Biochemist: How does a nanobody grip a site that mixes acidic side chains, exposed backbone and aromatic rings? The target is the guanine nucleotide exchange domain of an archaeal elongation factor, EF1B.

Target: MGKAALIYAVRPDGPDVDMDKLEECIRGVPYFETLEKKPFIYGMEQIIATFILDDKDPKSDPDSVEKQLSETEGVSSIEQLALTLI

Starting nanobody: QVQLVESGGGLVQAGGSLRLSCAASGSISNNYDAGWYRQAPGKERELVAAIFVNRATQYADSVKGRFTISRDNAKNTVYLQMNSLKPEDTAVYYCNFVVLAGAGGGERDKDYWGKGTPVTVSS

The two are predicted to dock like this:
Amino acid sequence: MGKAALIYAVRPDGPDVDMDKLEECIRGVPYFETLEKKPFIYGMEQIIATFILDDKDPKSDPDSVEKQLSETEGVSSIEQLALTLI
Amino acid sequence: QVQLVESGGGLVQAGGSLRLSCAASGSISNNYDAGWYRQAPGKERELVAAIFVNRATQYADSVKGRFTISRDNAKNTVYLQMNSLKPEDTAVYYCNFVVLAGAGGGERDKDYWGKGTPVTVSS
Repeated sequence: MGKAALIYAVRPDGPDVDMDKLEECIRGVPYFETLEKKPFIYGMEQIIATFILDDKDPKSDPDSVEKQLSETEGVSSIEQLALTLI
Repeated sequence: QVQLVESGGGLVQAGGSLRLSCAASGSISNNYDAGWYRQAPGKERELVAAIFVNRATQYADSVKGRFTISRDNAKNTVYLQMNSLKPEDTAVYYCNFVVLAGAGGGERDKDYWGKGTPVTVSS
């Protein structure tokens, strides 16, 4: 019975993507904990987003977070960086 | 295995034009960002132009209005049309593809570089 940190890198599909709006969308994904912006490629930024999952919640599922992130407008790719018990 | 093959470089007089091509060999998705860099002797490699998954483009200030980047996803090829060339455009030009991980997670972006194509602009 425990919690896990799920960390994704979220990359925009071009430099014209509104990163503030993308951050707002990510903050609205369930289990959201925090985010930070880091350099990506060609002068773009990526968002490193952390979610806290709870194994007592059957809806607390990495695949559901991944799906919502990948379906977000302006996202070209996501990469799972970690899924770690805490 | 993906390899990038640049072509179209060479010697040209100032005011002339060249068109560089960079073709990816092998099977890649069209979910990539791509760019051209250049490096003159004794200088750091600099980004010249980039074209993104959403077709937006960016250019170094020194080439705006003279250079145009474009892409042909059917051929996995990126082009750099270089017009009104100046001696200061003399450099080795390198293409770069960043093939982006899909929405499935767990895959990583893959970064590919060409070997470079020399461009010399004489006065």

Structural biologist: It has to bury the greasy patches while satisfying the polar groups beside them. All structures and outcomes here are computed, not measured. Numbering runs sequentially along each chain, not by an antibody scheme, and each candidate mutates the best design so far.

Biochemist: The binder's Gly104, in CDR3, grazes target Glu66. Would p.Gly104Ser impair recognition?

Structural biologist: No, predicted recognition stays about level. Serine also just brushes Glu66, and we keep glycine.

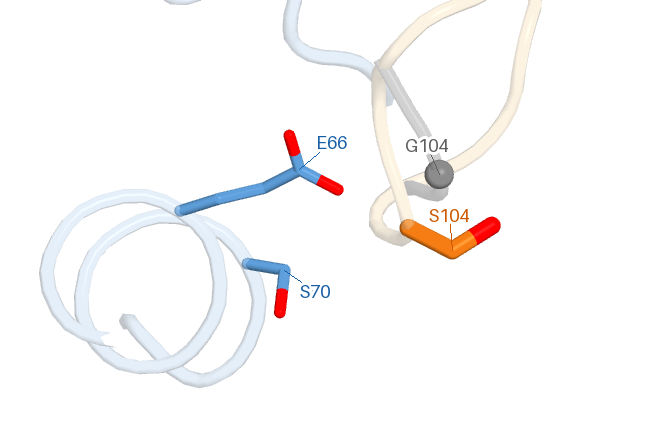
The p.Gly104Ser site near target Glu66 and Ser70, with the old side chain gray, the new one orange and target residues blue. Throughout, dashed lines are the polar contacts of just the one model drawn; the text counts only contacts that most of the models share.

Biochemist: In CDR3, Asn96 hydrogen-bonds to target Tyr42, while Gly102 and Gly104 skim target Ile78 and Glu66. Does combining p.Asn96Phe, p.Gly102Ser and p.Gly104Leu weaken binding?

Structural biologist: Yes, greatly, in the prediction, and no reliable complex emerges. Phenylalanine cannot make asparagine's side-chain hydrogen bond, but any of the three could be responsible.

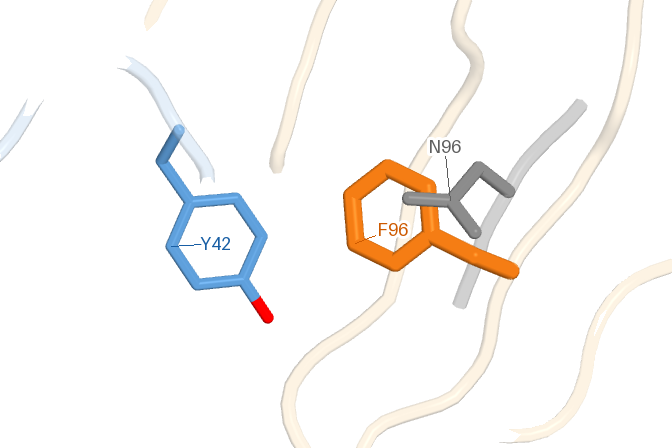
The p.Asn96Phe site with target Tyr42.

Biochemist: Asp33 in CDR1 rests on target Ile41 and Tyr42, and Gly105 in CDR3 bonds through its backbone to target Glu66. Are p.Asp33Pro and p.Gly105Thr a good idea?

Structural biologist: Yes, predicted affinity rises sharply, and both carry forward. Pro33 keeps the same packing, Thr105 has no stable partner, and binder Leu100 gains target Phe40. Removing a charge from a hydrophobic patch plausibly helps, though neither mutation appears alone.

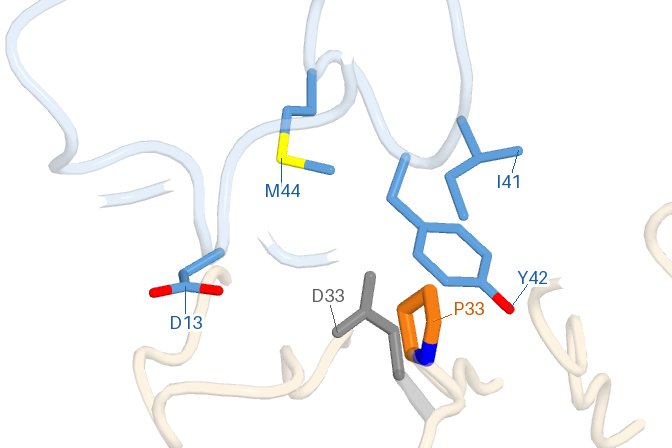
The p.Asp33Pro site with target Asp13, Ile41, Tyr42 and Met44.

Biochemist: Lys110 in CDR3 makes no lasting contact. Evaluate p.Lys110Gln.

Structural biologist: There is no discernible predicted effect. Glutamine stays clear of the target too, so lysine remains.

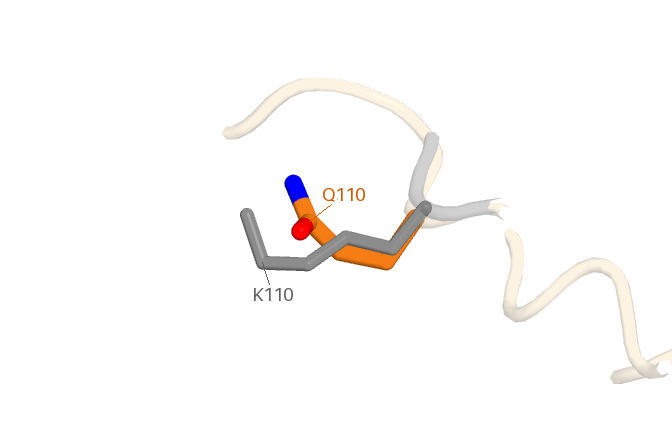
The p.Lys110Gln site, with no target residue near enough to draw.

Biochemist: Gly102 only brushes target Ile78. Suppose I say p.Gly102Tyr impairs recognition. True?

Structural biologist: Not true; modelled recognition holds steady. The ring finds no lasting partner, and the mutation is dropped.

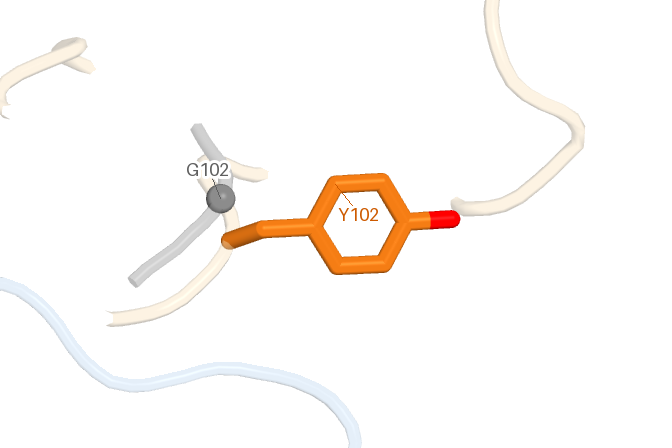
The p.Gly102Tyr site, with no target residue within drawing range.

Biochemist: The backbone of Gly35, in CDR1, hydrogen-bonds to target Tyr42. Does the p.Gly35Asn variant bind less well?

Structural biologist: Far less well, by prediction, with no credible docked arrangement. A side chain here probably crowds the tyrosine's pocket.

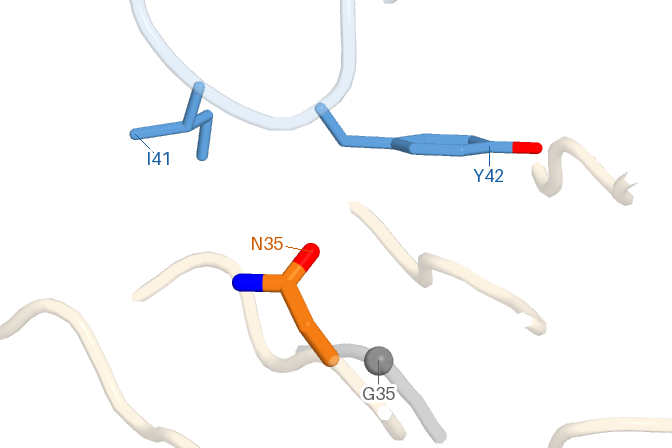
The p.Gly35Asn site with target Ile41 and Tyr42.

Biochemist: Asn54 in CDR2 packs against target Asp13, pairs backbones with it, and hydrogen-bonds to target Asp16. Is p.Asn54His a good or bad idea?

Structural biologist: Bad; predicted binding drops steeply. Histidine hardly reaches Asp13, and binder Asn31 and Val53 lose their hydrogen bonds too. The compact amide seems to fit this acidic loop where a ring cannot.

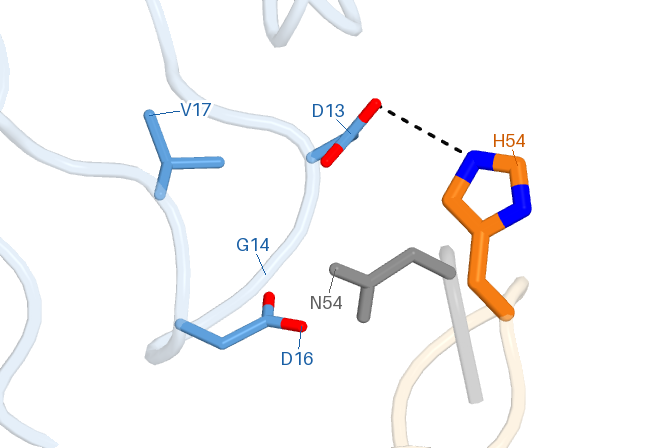
The p.Asn54His site with target Asp13, Gly14, Asp16 and Val17.

Biochemist: Ala50 in CDR2 lies against target Tyr42, and Ala101 in CDR3 grazes target Ser77 and Ile78. What do p.Ala50Tyr and p.Ala101Gln do?

Structural biologist: Predicted affinity falls heavily, and the complex has no trustworthy geometry. I suspect the added ring crowds Tyr42, but glutamine's share is unknown.

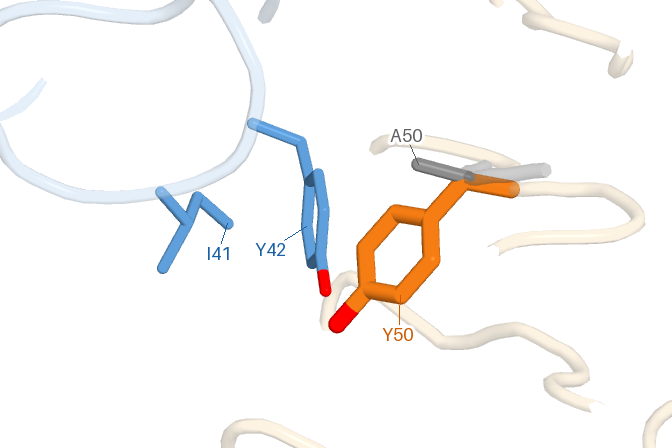
The p.Ala50Tyr site with target Ile41 and Tyr42.

Biochemist: Ala103 in CDR3 leans on target Glu66 and Ile78. Would p.Ala103Gly impair recognition?

Structural biologist: No, predicted recognition improves, and this becomes the best design so far. Gly103 makes a backbone-to-backbone hydrogen bond with Ile78. Losing the methyl probably lets the loop settle against that strand.

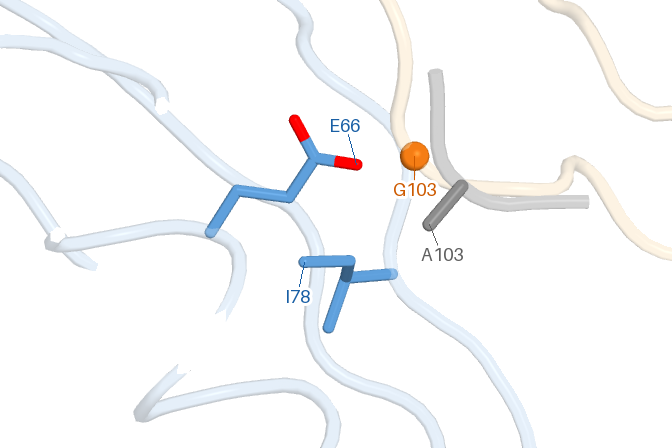
The p.Ala103Gly site with target Glu66 and Ile78.

Biochemist: Gln58 in CDR2 touches target Pro15, and Glu107 in CDR3 skims target Glu79. With p.Gln58Asn and p.Glu107Phe, is binding weaker?

Structural biologist: Yes, it is predicted to be. Asn58 trades Pro15 for a hydrogen bond to the target's Tyr42 backbone, Phe107 stays marginal, and binder Ala101 loses Glu79. The lost packing may outweigh the new bond.

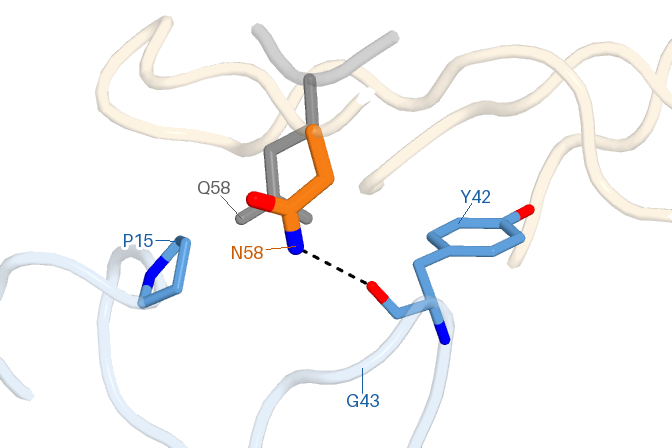
The p.Gln58Asn site with target Pro15, Tyr42 and Gly43.

Biochemist: In CDR3, Leu100 covers target Phe40 and Ser77, while Asp109 forms a salt bridge with target Arg11, close to the like-charged Glu79. Are p.Leu100Val and p.Asp109Val a good idea?

Structural biologist: No, modelled binding drops. Val109 meets Phe40 but gives up the salt bridge, and the shorter Val100 only grazes Ser77. Either loss could matter.

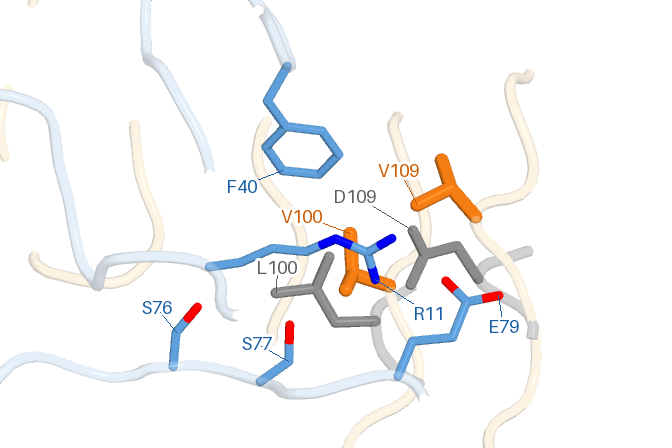
The p.Asp109Val and p.Leu100Val sites with target Arg11, Phe40, Ser77 and Glu79.

Biochemist: Take Ala50 on target Tyr42, Glu107 by target Glu79, and Asp109 paired with target Arg11. Evaluate p.Ala50Pro, p.Glu107Gln and p.Asp109Phe together.

Structural biologist: Predicted affinity decreases greatly. Pro50 and Gln107 keep similar contacts. Phe109 packs on target Arg11, Phe40 and Ile41, but the salt bridge goes and binder Leu100 loses Phe40, perhaps displaced. The blame cannot be divided.

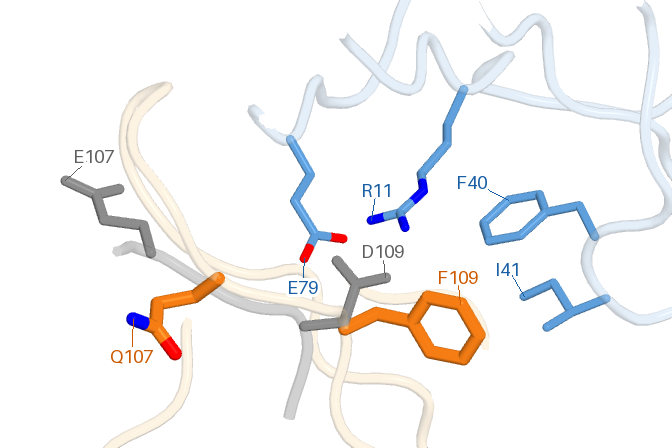
The p.Asp109Phe and p.Glu107Gln sites with target Arg11, Phe40, Ile41 and Glu79.

Biochemist: Phe52 in CDR2 sits among target Gly14, Pro15, Tyr42 and Met44; Gly35 bonds to Tyr42, and Asp109 to target Arg11. Would p.Gly35Lys, p.Phe52Trp and p.Asp109Glu impair recognition?

Structural biologist: Yes, severely in the prediction, leaving no dependable binding mode. Crowding at position 35 could suffice, so we learn little about the other two.

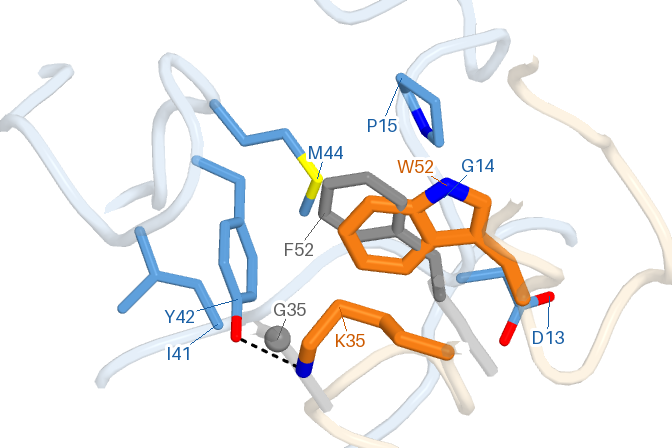
The p.Phe52Trp and p.Gly35Lys sites with target Gly14, Pro15, Tyr42 and Met44.

Biochemist: Ala56 and Gln58 in CDR2 both touch target Pro15, and Gly102 brushes target Glu66 and Ile78. Does the candidate with p.Ala56Ser, p.Gln58Arg and p.Gly102Lys bind less well?

Structural biologist: No, it is predicted to bind better, and all three carry forward. Ser56 hydrogen-bonds to target Asp16. Arg58 keeps Pro15 and bonds to the target backbone at Tyr42 and Gly43, while Lys102 remains peripheral. The new bonds and added positive charge may suit this acidic surface, though no mutation is isolated.

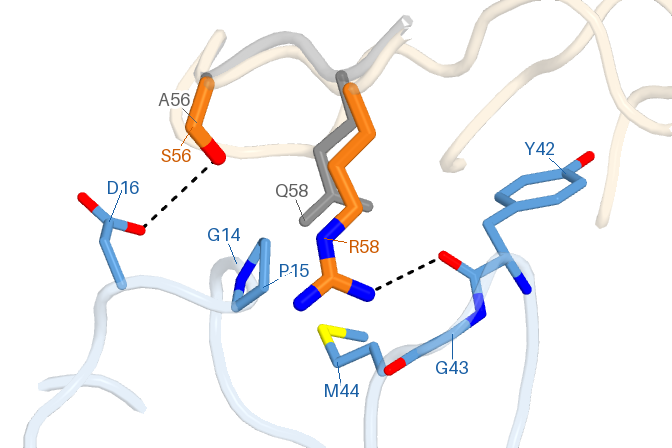
The p.Gln58Arg and p.Ala56Ser sites with target Pro15, Asp16, Tyr42 and Gly43.

Biochemist: Now Ser56 bonds to target Asp16, and Gly35 still to target Tyr42. Are p.Gly35Trp and p.Ser56Val good or bad for binding?

Structural biologist: Bad; expected binding falls sharply. Trp35 contacts target Ile41 and Tyr42, but binder Pro33 loses both and Ala50 loses Tyr42, as though wedged away. Val56 touches target Pro15 and Asp16 without the hydrogen bond.

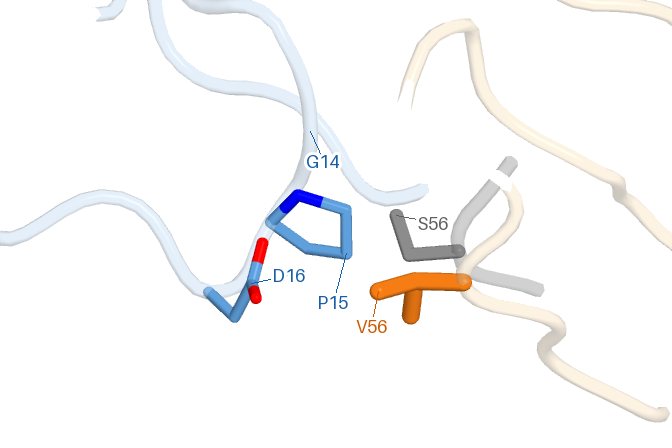
The p.Ser56Val site with target Gly14, Pro15 and Asp16.

Biochemist: Asp109 still pairs with target Arg11 beside Glu79. What does p.Asp109Gly do alone?

Structural biologist: Predicted affinity decreases. Glycine has no stable contact, and binder Ala101, Gly103 and Thr105 let go of target Glu79, Ile78 and Gln80, respectively. The salt bridge apparently steadies CDR3, outweighing the nearby repulsion.

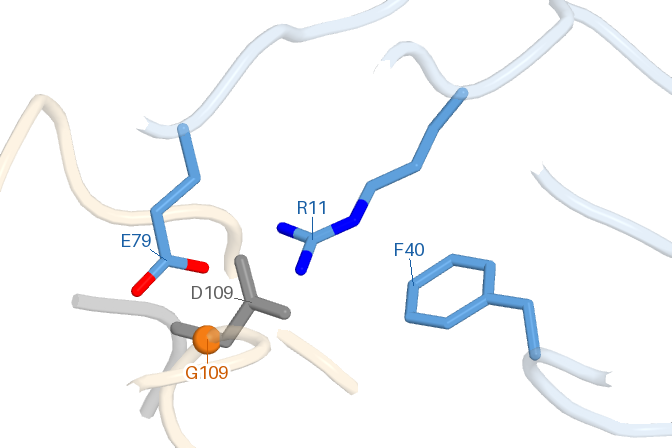
The p.Asp109Gly site with target Arg11, Phe40 and Glu79.

Biochemist: Asn31 in CDR1 hydrogen-bonds to the backbone of target Ser76, and Asp109 holds target Arg11. Would p.Asn31His with p.Asp109Tyr impair recognition?

Structural biologist: Yes, modelled recognition suffers. His31 keeps the bond and adds packing, while Tyr109 lies against target Arg11 and Phe40. The same CDR3 contacts vanish as with glycine, which points toward the missing aspartate.

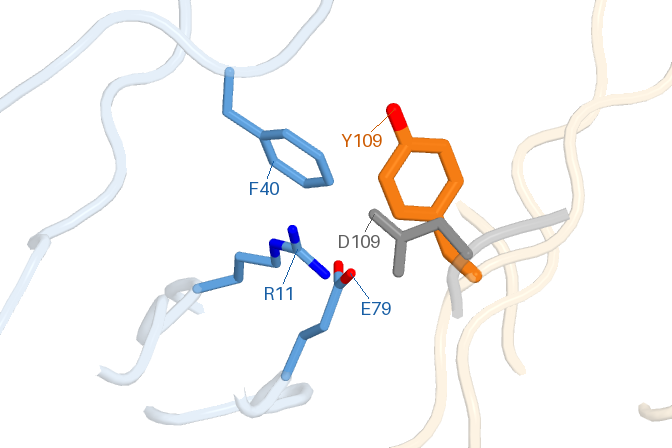
The p.Asp109Tyr site with target Arg11, Phe40 and Glu79.

Biochemist: Which design is best overall?

Structural biologist: The one carrying p.Asp33Pro, p.Ala56Ser, p.Gln58Arg, p.Gly102Lys, p.Ala103Gly and p.Gly105Thr. It is predicted to bind far better than the start, with a confidently modelled interface.

Final nanobody: QVQLVESGGGLVQAGGSLRLSCAASGSISNNYPAGWYRQAPGKERELVAAIFVNRSTRYADSVKGRFTISRDNAKNTVYLQMNSLKPEDTAVYYCNFVVLAKGGTGERDKDYWGKGTPVTVSS

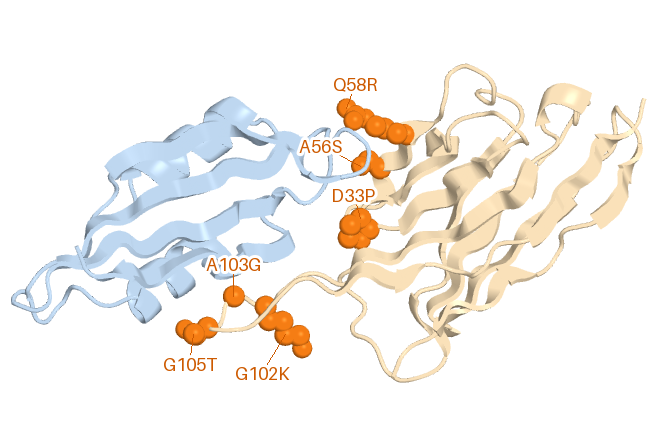
The final complex, with the target pale blue, the binder pale orange and side chains that differ from the start as orange spheres.

Biochemist: So what does this target want from a binder?

Structural biologist: The predictions favor a snug pocket for target Tyr42, lined by binder Pro33, Ala50, Phe52 and framework Tyr37 and Leu47, with hydrogen bonds from Asn96 and Gly35. Around target Asp13 and Asp16 they favor compact polar side chains, Asn54 and probably Ser56, with the long Arg58 reaching nearby target backbone. In CDR3 they favor glycine at 103 against target Ile78, Asp109 opposite target Arg11, and probably leucine at 100 over target Phe40. Binder positions 102, 104 and 110 look more tolerant. Avoid a side chain at 35, a ring at 54, probably bulk at 50, and trading the salt bridge at 109 for hydrophobic contact.